The target is a polyketide cyclase from Undibacterium.

Target sequence: MATHIYNAIEIQRPVRQVFDYACSPTHWPDWHPPSLKLYMDHAGIATSGTRFEEDVRAGGRTGHLVWTVTECQDLQRWTGQATVDNGARLTVSYQFSAAPAGTLFERHLHYDLPNPLLNILNFLILRRRIAEESALSLRQLQAVLEAG

Starting minibinder sequence: HFESLSPREQRAVLREERDREMYREMMPIAYAFLDRNGVGAVLGPAAEAREARMGPGERRRTILRVARQILDGLWIVYAAFQ

The predicted pose of the binder on its target:
């Protein structure tokens, strides 16, 4: 069963800065608390077709994700897809647009869980917690970019 | 001792406590689901067949083990999403 979580935030920086930072996965640990380490051949923007890997941690557990970038439209959109060790699949899409004092950053998270018990736990508990954590990550992105 | 931690360390401690509370909330739900529907509802027909041959004690231990495995996997999903 697929789940969609949407978050948006305005960041008082040019679209160029917001796009470059958010679409460079080696910066993800700076604003995604569970993100520990990225495994990429190159620093910088992960363009279409790029494959990279990520170590994450939450609640004392670590995980490993394999990412593929499926879309990168400069200054407009970025989409990555990942598979988790347990068969879960997720798609993250970023959208960037002008706002009166900077950039509107929009994040779409889509995920699919592999079994009915996980879907029940997601409906009752997990979806809400992920939405809260996703909103916090966007505020951290805003804080990091606006400090620099 | 908590007050002597950096703000980053304080947030990490509080985050871990929240995660433990969520785990404690989920475990009874996972147990009840598996007890009612069998481990085969998650693991498939081979597991269902094995479960049918278990005595009650072995079945309870299996349900707890499977619930833990499922919840351990859920943390990776939770960590992947921000």
């Amino acid at each position: 069963m697929a789940t969609h979580i949407y978050n948006a935030i305005e960041i008082q920086r040019p679209v160029r800065q917001v796009f470059d930072y958010a679409c460079s996965p080696t910066h993800w640990p700076d604003w995604h608390p569970p993100s520990l380490k990225l495994y990429m051949d190159h620093a910088g923007i992960a363009t279409s077709g790029t494959r990279f890997e990520e170590d994450v941690r939450a609640g004392g557990r670590t995980g490993h994700l394999v990412w593929t970038v499926t879309e990168c439209q400069d200054l407009q959109r970025w989409t990555g897809q990942a598979t988790v060790d347990n068969g879960a699949r997720l798609t993250v899409s970023y959208q960037f647009s002008a706002a009166p004092a900077g950039t509107l950053f929009e994040r779409h998270l889509h995920y699919d869980l592999p079994n009915p018990l996980l879907n029940i736990l997601n409906f009752l508990i997990l979806r809400r917690r992920i939405a809260e954590e996703s909103a916090l990550s966007l505020r951290q992105l805003q804080a990091v970019l606006e400090a620099g | 001792h908590f007050e002597s931690l950096s703000p980053r360390e304080q947030r990490a401690v509080l985050r871990e406590e929240r995660d433990r509370e969520m785990y404690r909330e989920m475990m009874p739900i996972a147990y009840a689901f598996l007890d009612r529907n069998g481990v085969g509802a998650v693991l498939g027909p081979a597991a269902e067949a094995r479960e049918a041959r278990m005595g009650p004690g072995e079945r309870r231990r299996t349900i707890l083990r499977v619930a833990r495995q499922i919840l351990d996997g859920l943390w990776i999903v939770y960590a992947a999403f921000q």

All structures and binding outcomes described here are computed predictions rather than measurements.

## Mutant 1: F33V/A79I

F33V/A79I is predicted to bind far more weakly than the starting design, which remains the incumbent. Binder F33, in helix 1, covers target P116, L117 and I120, whereas valine reaches only L117. In helix 4, I79 keeps target V56 and A58 and trades R57 for P34. Lost hydrophobic cover or an awkward β-branched side chain could be responsible, but the swaps are not separated.

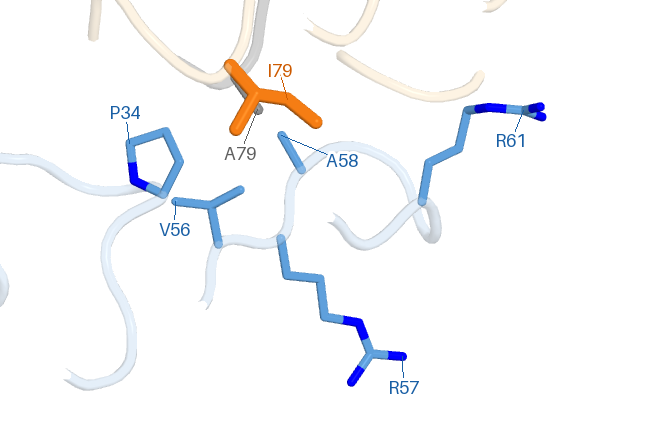
A79I near target P34, V56 and A58, with the old side chain gray, the new one orange and target residues blue. Throughout, dashed lines are the polar contacts of just the one model drawn; a bond that most other predictions lack is treated as absent in the text.

## Mutant 2: Q82N

Q82N leaves predicted binding about the same and is not kept. The binder's terminal glutamine lies against target H32 and P34, with a backbone hydrogen bond to R107. Asparagine stays beside P34 and makes backbone bonds with target H32 and S137, suggesting that either neutral amide fits.

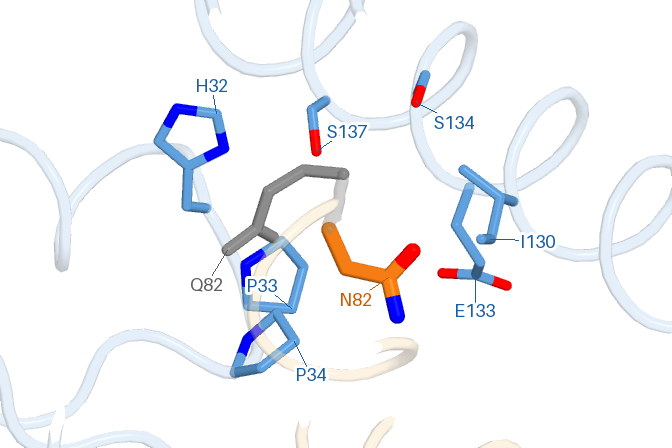
Q82N with target H32, P34, E133 and S137.

## Mutant 3: F81L

F81L is predicted to strengthen binding and becomes the incumbent. From the binder's terminal loop, both side chains touch target L90, L109, Y111 and I130. The smaller leucine may settle more easily into this hydrophobic pocket, and nearby binder I76 now reaches target L65.

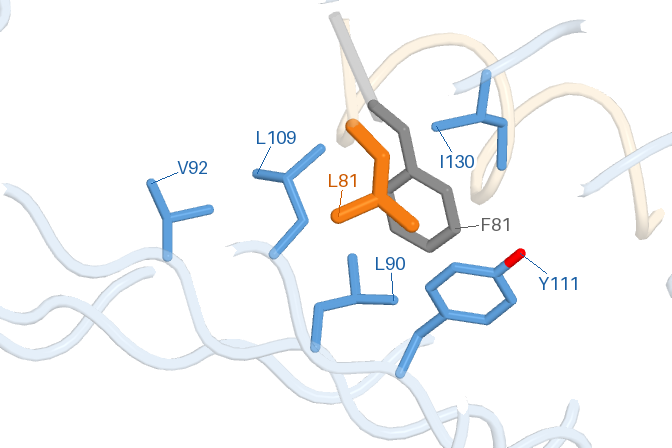
F81L among target L90, L109, Y111 and I130.

## Mutant 4: A41W/L81Y

By the model, A41W/L81Y is much less likely to bind, and it is discarded. Binder position 41, in helix 2, only grazes target P116 with either residue. Y81 retains target L109 and I130 but loses L90 and Y111. A larger ring bearing a hydroxyl may suit the pocket poorly, although A41W could also contribute.

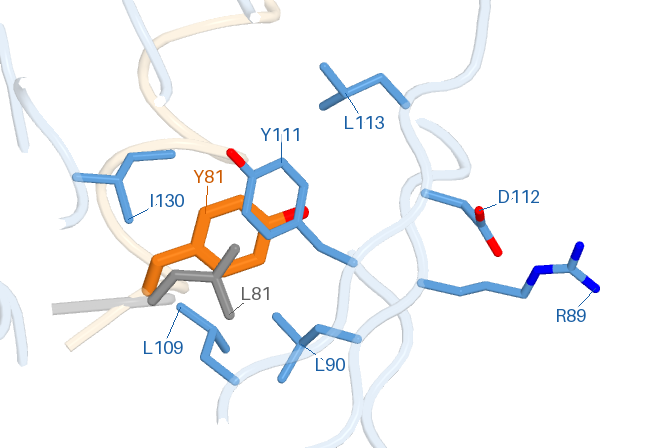
L81Y with target L90, L109, Y111 and I130.

## Mutant 5: Q82Y

Q82Y is predicted to weaken binding, so the incumbent stands. There, binder Q82 makes backbone hydrogen bonds with target H32, R107 and S137 and touches P34 and E133. Tyrosine keeps only P34, perhaps because its ring displaces the chain end from this polar site.

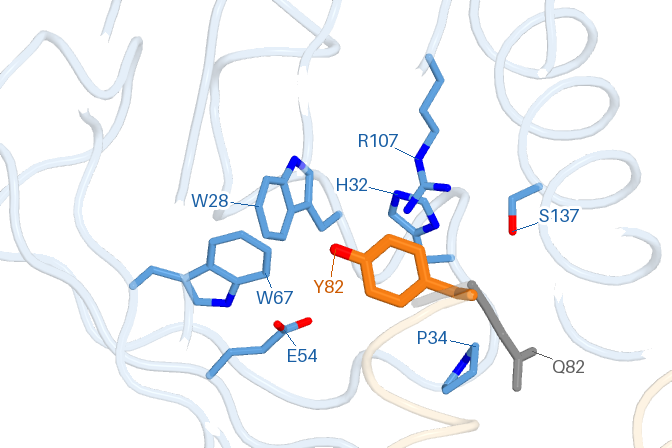
Q82Y with target H32, P34, R107 and S137.

## Mutant 6: Q82E

Predicted binding is far weaker with Q82E, which is dropped. The backbone bonds with target H32 and R107 survive, but that with S137 is lost, and the new carboxylate lies near target E133. Since glutamate and glutamine are similar in size, charge repulsion is the likely cause.

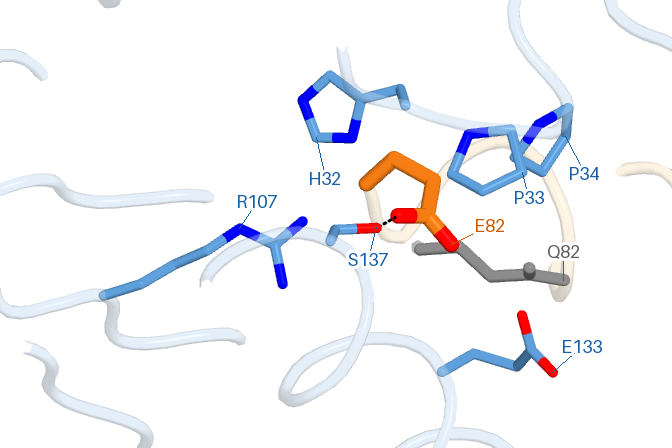
Q82E with target H32, R107, E133 and S137.

## Mutant 7: L81K

The L81K mutant is predicted to bind much more weakly and is set aside. Lysine touches the same pocket residues as leucine and adds backbone bonds with target R107 and S134, while binder Q82 loses its bond with R107. The cost of burying a charge among hydrophobic side chains probably outweighs the new bonds.

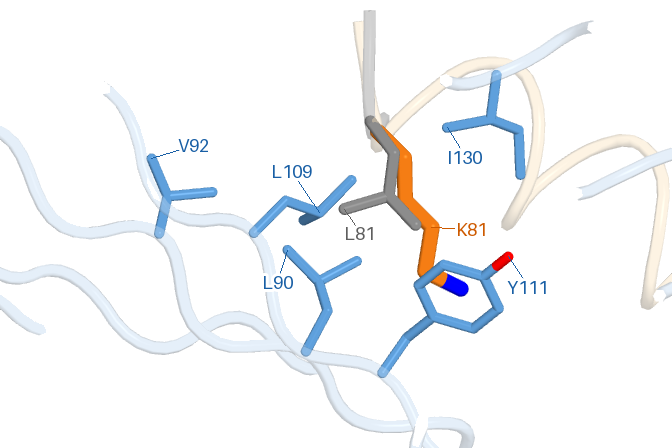
L81K among target L90, L109, Y111 and I130.

## Mutant 8: L81D

L81D sharply weakens predicted binding, and leucine stays. Aspartate makes no lasting contact with the target, and binder W75 and I76 lose target A58 and L65, respectively. Being short and charged, it appears unable to take leucine's place in the pocket.

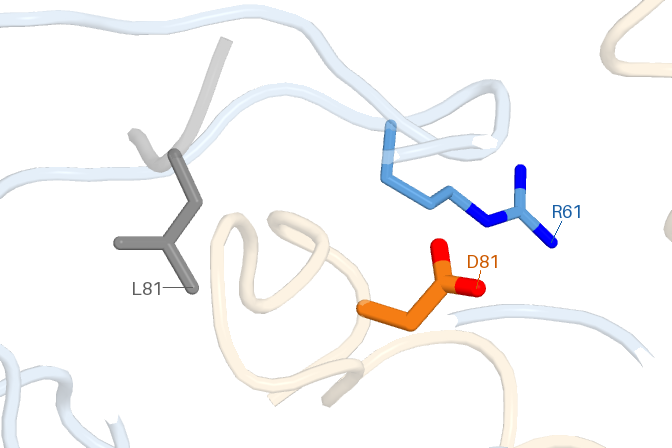
L81D with target R61, the old binder overlaid on the new pose.

## Mutant 9: R15D/L34D

The model rates R15D/L34D far less likely to bind, and neither swap is kept. In the incumbent, these helix 1 residues touch target P33 and L117, respectively. The mutant cannot be placed reliably, so its contacts are unknown. Binder D15 might repel target E133, or D34 might spoil a hydrophobic pairing.

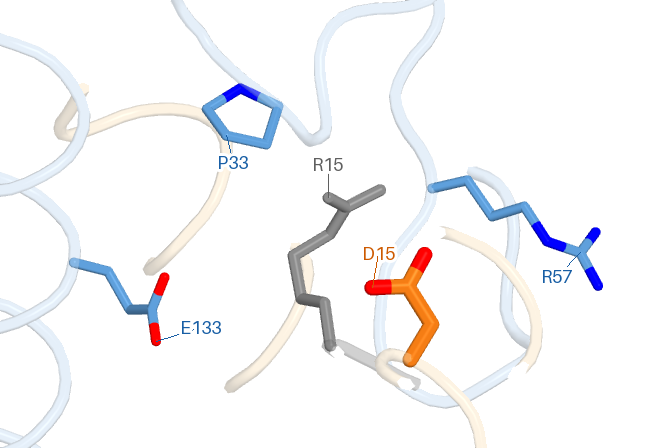
R15D overlaid on the earlier design's pose, with target P33, R57 and E133.

## Mutant 10: A30W/W75F

A30W/W75F is predicted to weaken binding greatly and is rejected. In helix 1, W30 extends beyond target L117 to L118 and L121, but binder F33 loses target P116 and binder L34 loses L117. In helix 4, F75 keeps target R61 while giving up A58 and G59. Crowding at position 30, the smaller ring at 75, or both may explain the result.

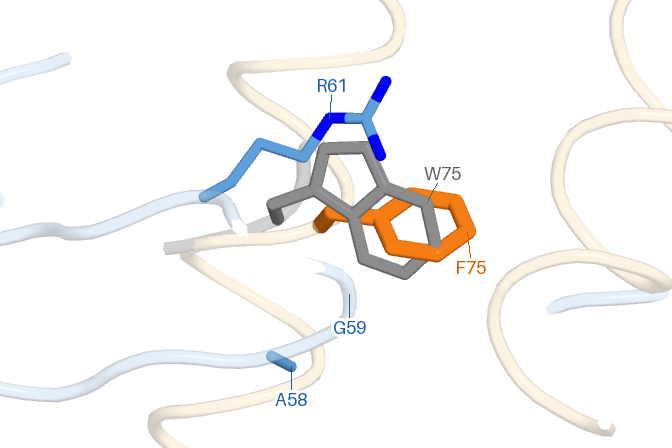
W75F beside target A58, G59 and R61.

## Mutant 11: E48A/A79M

E48A/A79M is predicted to bind more tightly, and both swaps join F81L in the incumbent. Binder position 48, in helix 3, has no persistent target contact before or after. At 79, alanine touches target P34 and V56, while methionine also reaches R57, A58 and T62. A long, flexible side chain may follow this strand surface better, though its effect cannot be separated from that of E48A.

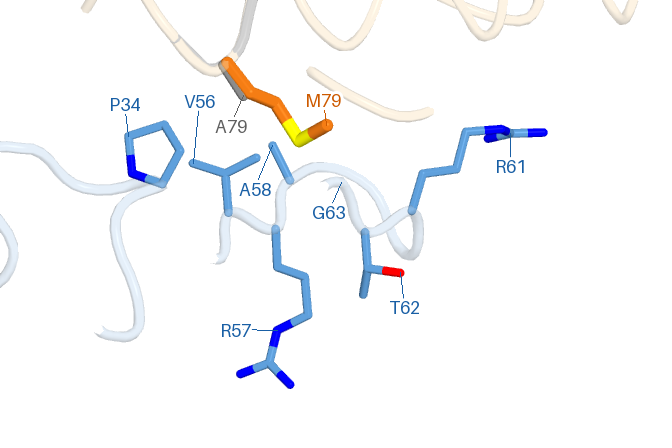
A79M with target P34, V56, R57, A58 and T62.

## Mutant 12: I70Q

I70Q makes the design more likely to bind, by the model, and is carried forward. Isoleucine in binder helix 4 rests against target L117 and L118. Glutamine keeps L117, gives up L118 and hydrogen-bonds to target N115. An amide seems to suit this boundary between a hydrophobic helix and a polar loop residue.

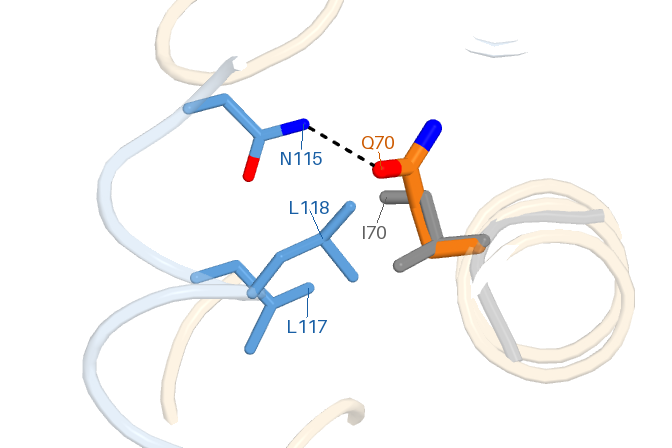
I70Q beside target N115, L117 and L118.

## Mutant 13: R20L

Predicted binding is essentially unchanged by R20L, so arginine stays. Either residue in binder helix 1 touches target G59, which suggests that this contact does not need a charge.

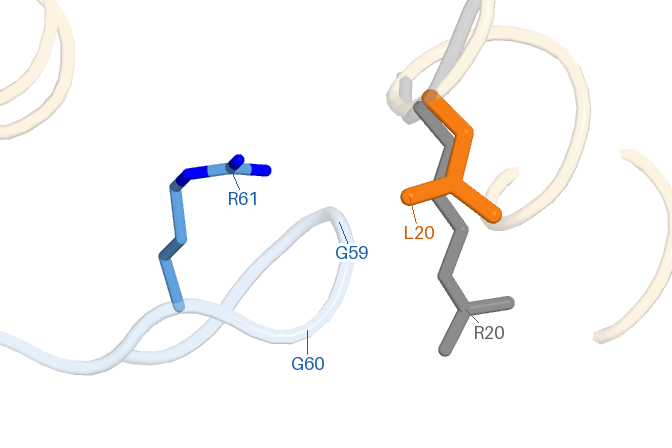
R20L near target G59, G60 and R61.

## Mutant 14: M79Q

M79Q is predicted to bind about as tightly as the incumbent, which keeps methionine. Glutamine holds target P34, V56 and A58 but loses R57, R61 and T62. Those extra contacts may therefore matter less than the long, flexible shape the two residues share.

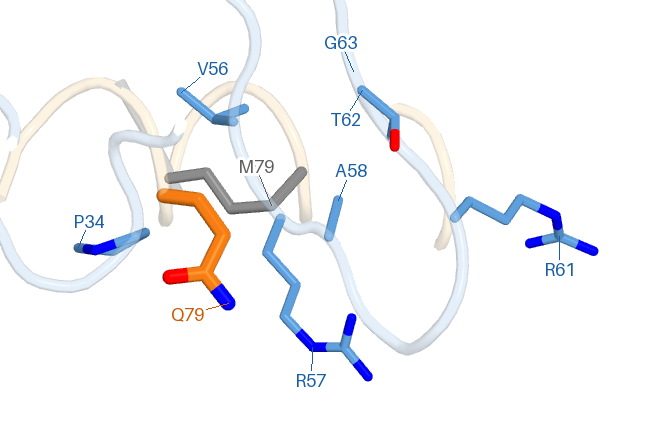
M79Q with target P34, V56, A58 and T62.

## Mutant 15: D19N/L74W

Much weaker binding is predicted for D19N/L74W, and the incumbent holds. At binder position 19, in helix 1, a salt bridge with target R129 becomes a hydrogen bond. In helix 4, W74 retains target L113, L118 and L126 but loses L121. The missing charge pair and a bulky ring among leucines are both plausible causes.

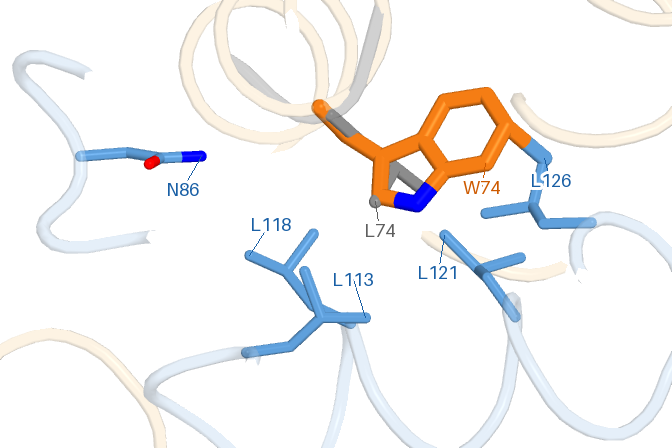
L74W among target L113, L118, L121 and L126.

## Mutant 16: F33W

F33W has no clear effect on predicted binding and is not adopted. Tryptophan covers target P116, L117 and I120 as phenylalanine does, although binder I29 loses target L124. This patch apparently accepts either aromatic ring.

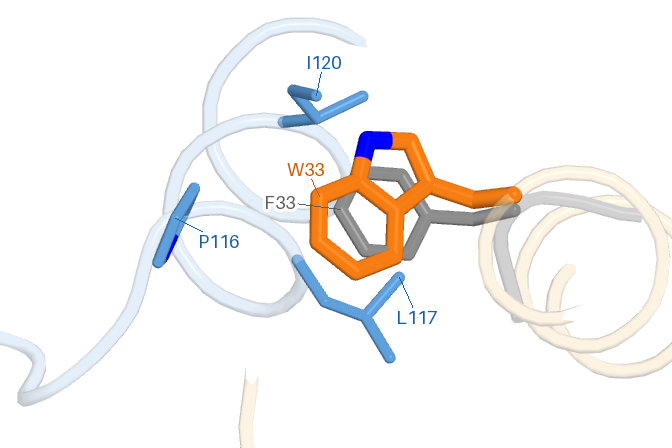
F33W against target P116, L117 and I120.

## Mutant 17: R18K

By the model, R18K is about as likely to bind as the incumbent, which is retained. From binder helix 1, both side chains form a salt bridge with target E132 while lying against the like-charged R129. Keeping the positive charge seems to preserve that balance.

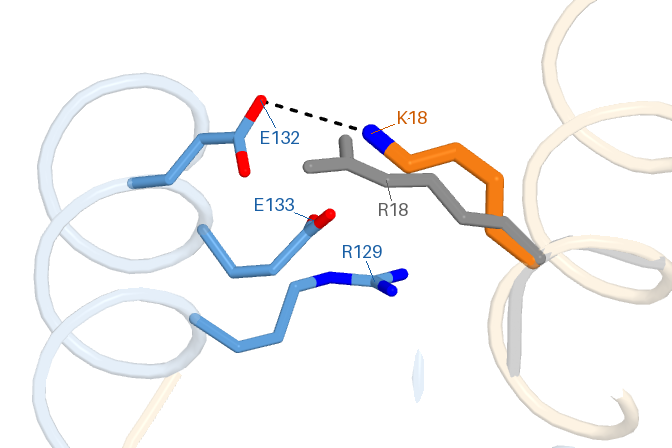
R18K with target R129, E132 and E133.

## Overall best design

The best design carries E48A/I70Q/A79M/F81L and is predicted to bind far more tightly than the start, with a confidently modelled interface.

Final sequence: HFESLSPREQRAVLREERDREMYREMMPIAYAFLDRNGVGAVLGPAAAAREARMGPGERRRTILRVARQQLDGLWIVYMALQ

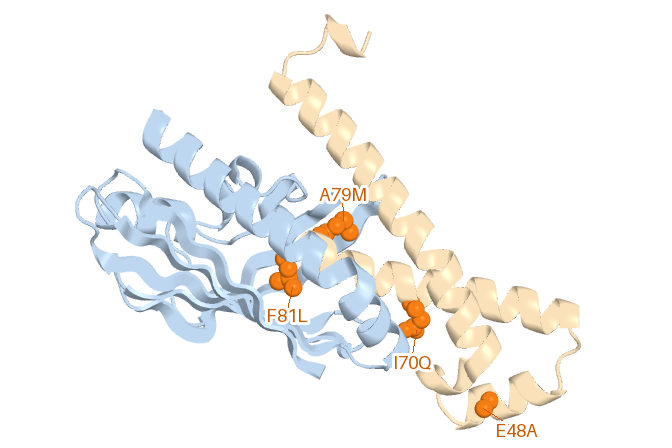
The final complex, with the target pale blue, the binder pale orange and the E48A/I70Q/A79M/F81L side chains as orange spheres.

## What the predictions favor

Binder helix 4 and the terminal loop carry much of the interface. At position 81, the predictions favor leucine over phenylalanine for the pocket of target L90, L109, Y111 and I130. They favor a neutral amide at 82, and glutamine at 70 beside target N115. Methionine and glutamine serve similarly at 79, facing target P34, V56 and A58.

Binder helix 1 covers the target's hydrophobic helix, with phenylalanine or tryptophan at 33, and offers arginine or lysine at 18 to target E132. Binder R15, D19, A30, L34, L74 and W75 are prudent to keep, although each is changed only alongside another swap.

The clearest things to avoid in the binder are a charge of either sign at 81 and, at 82, a bulky ring or an acid next to target E133.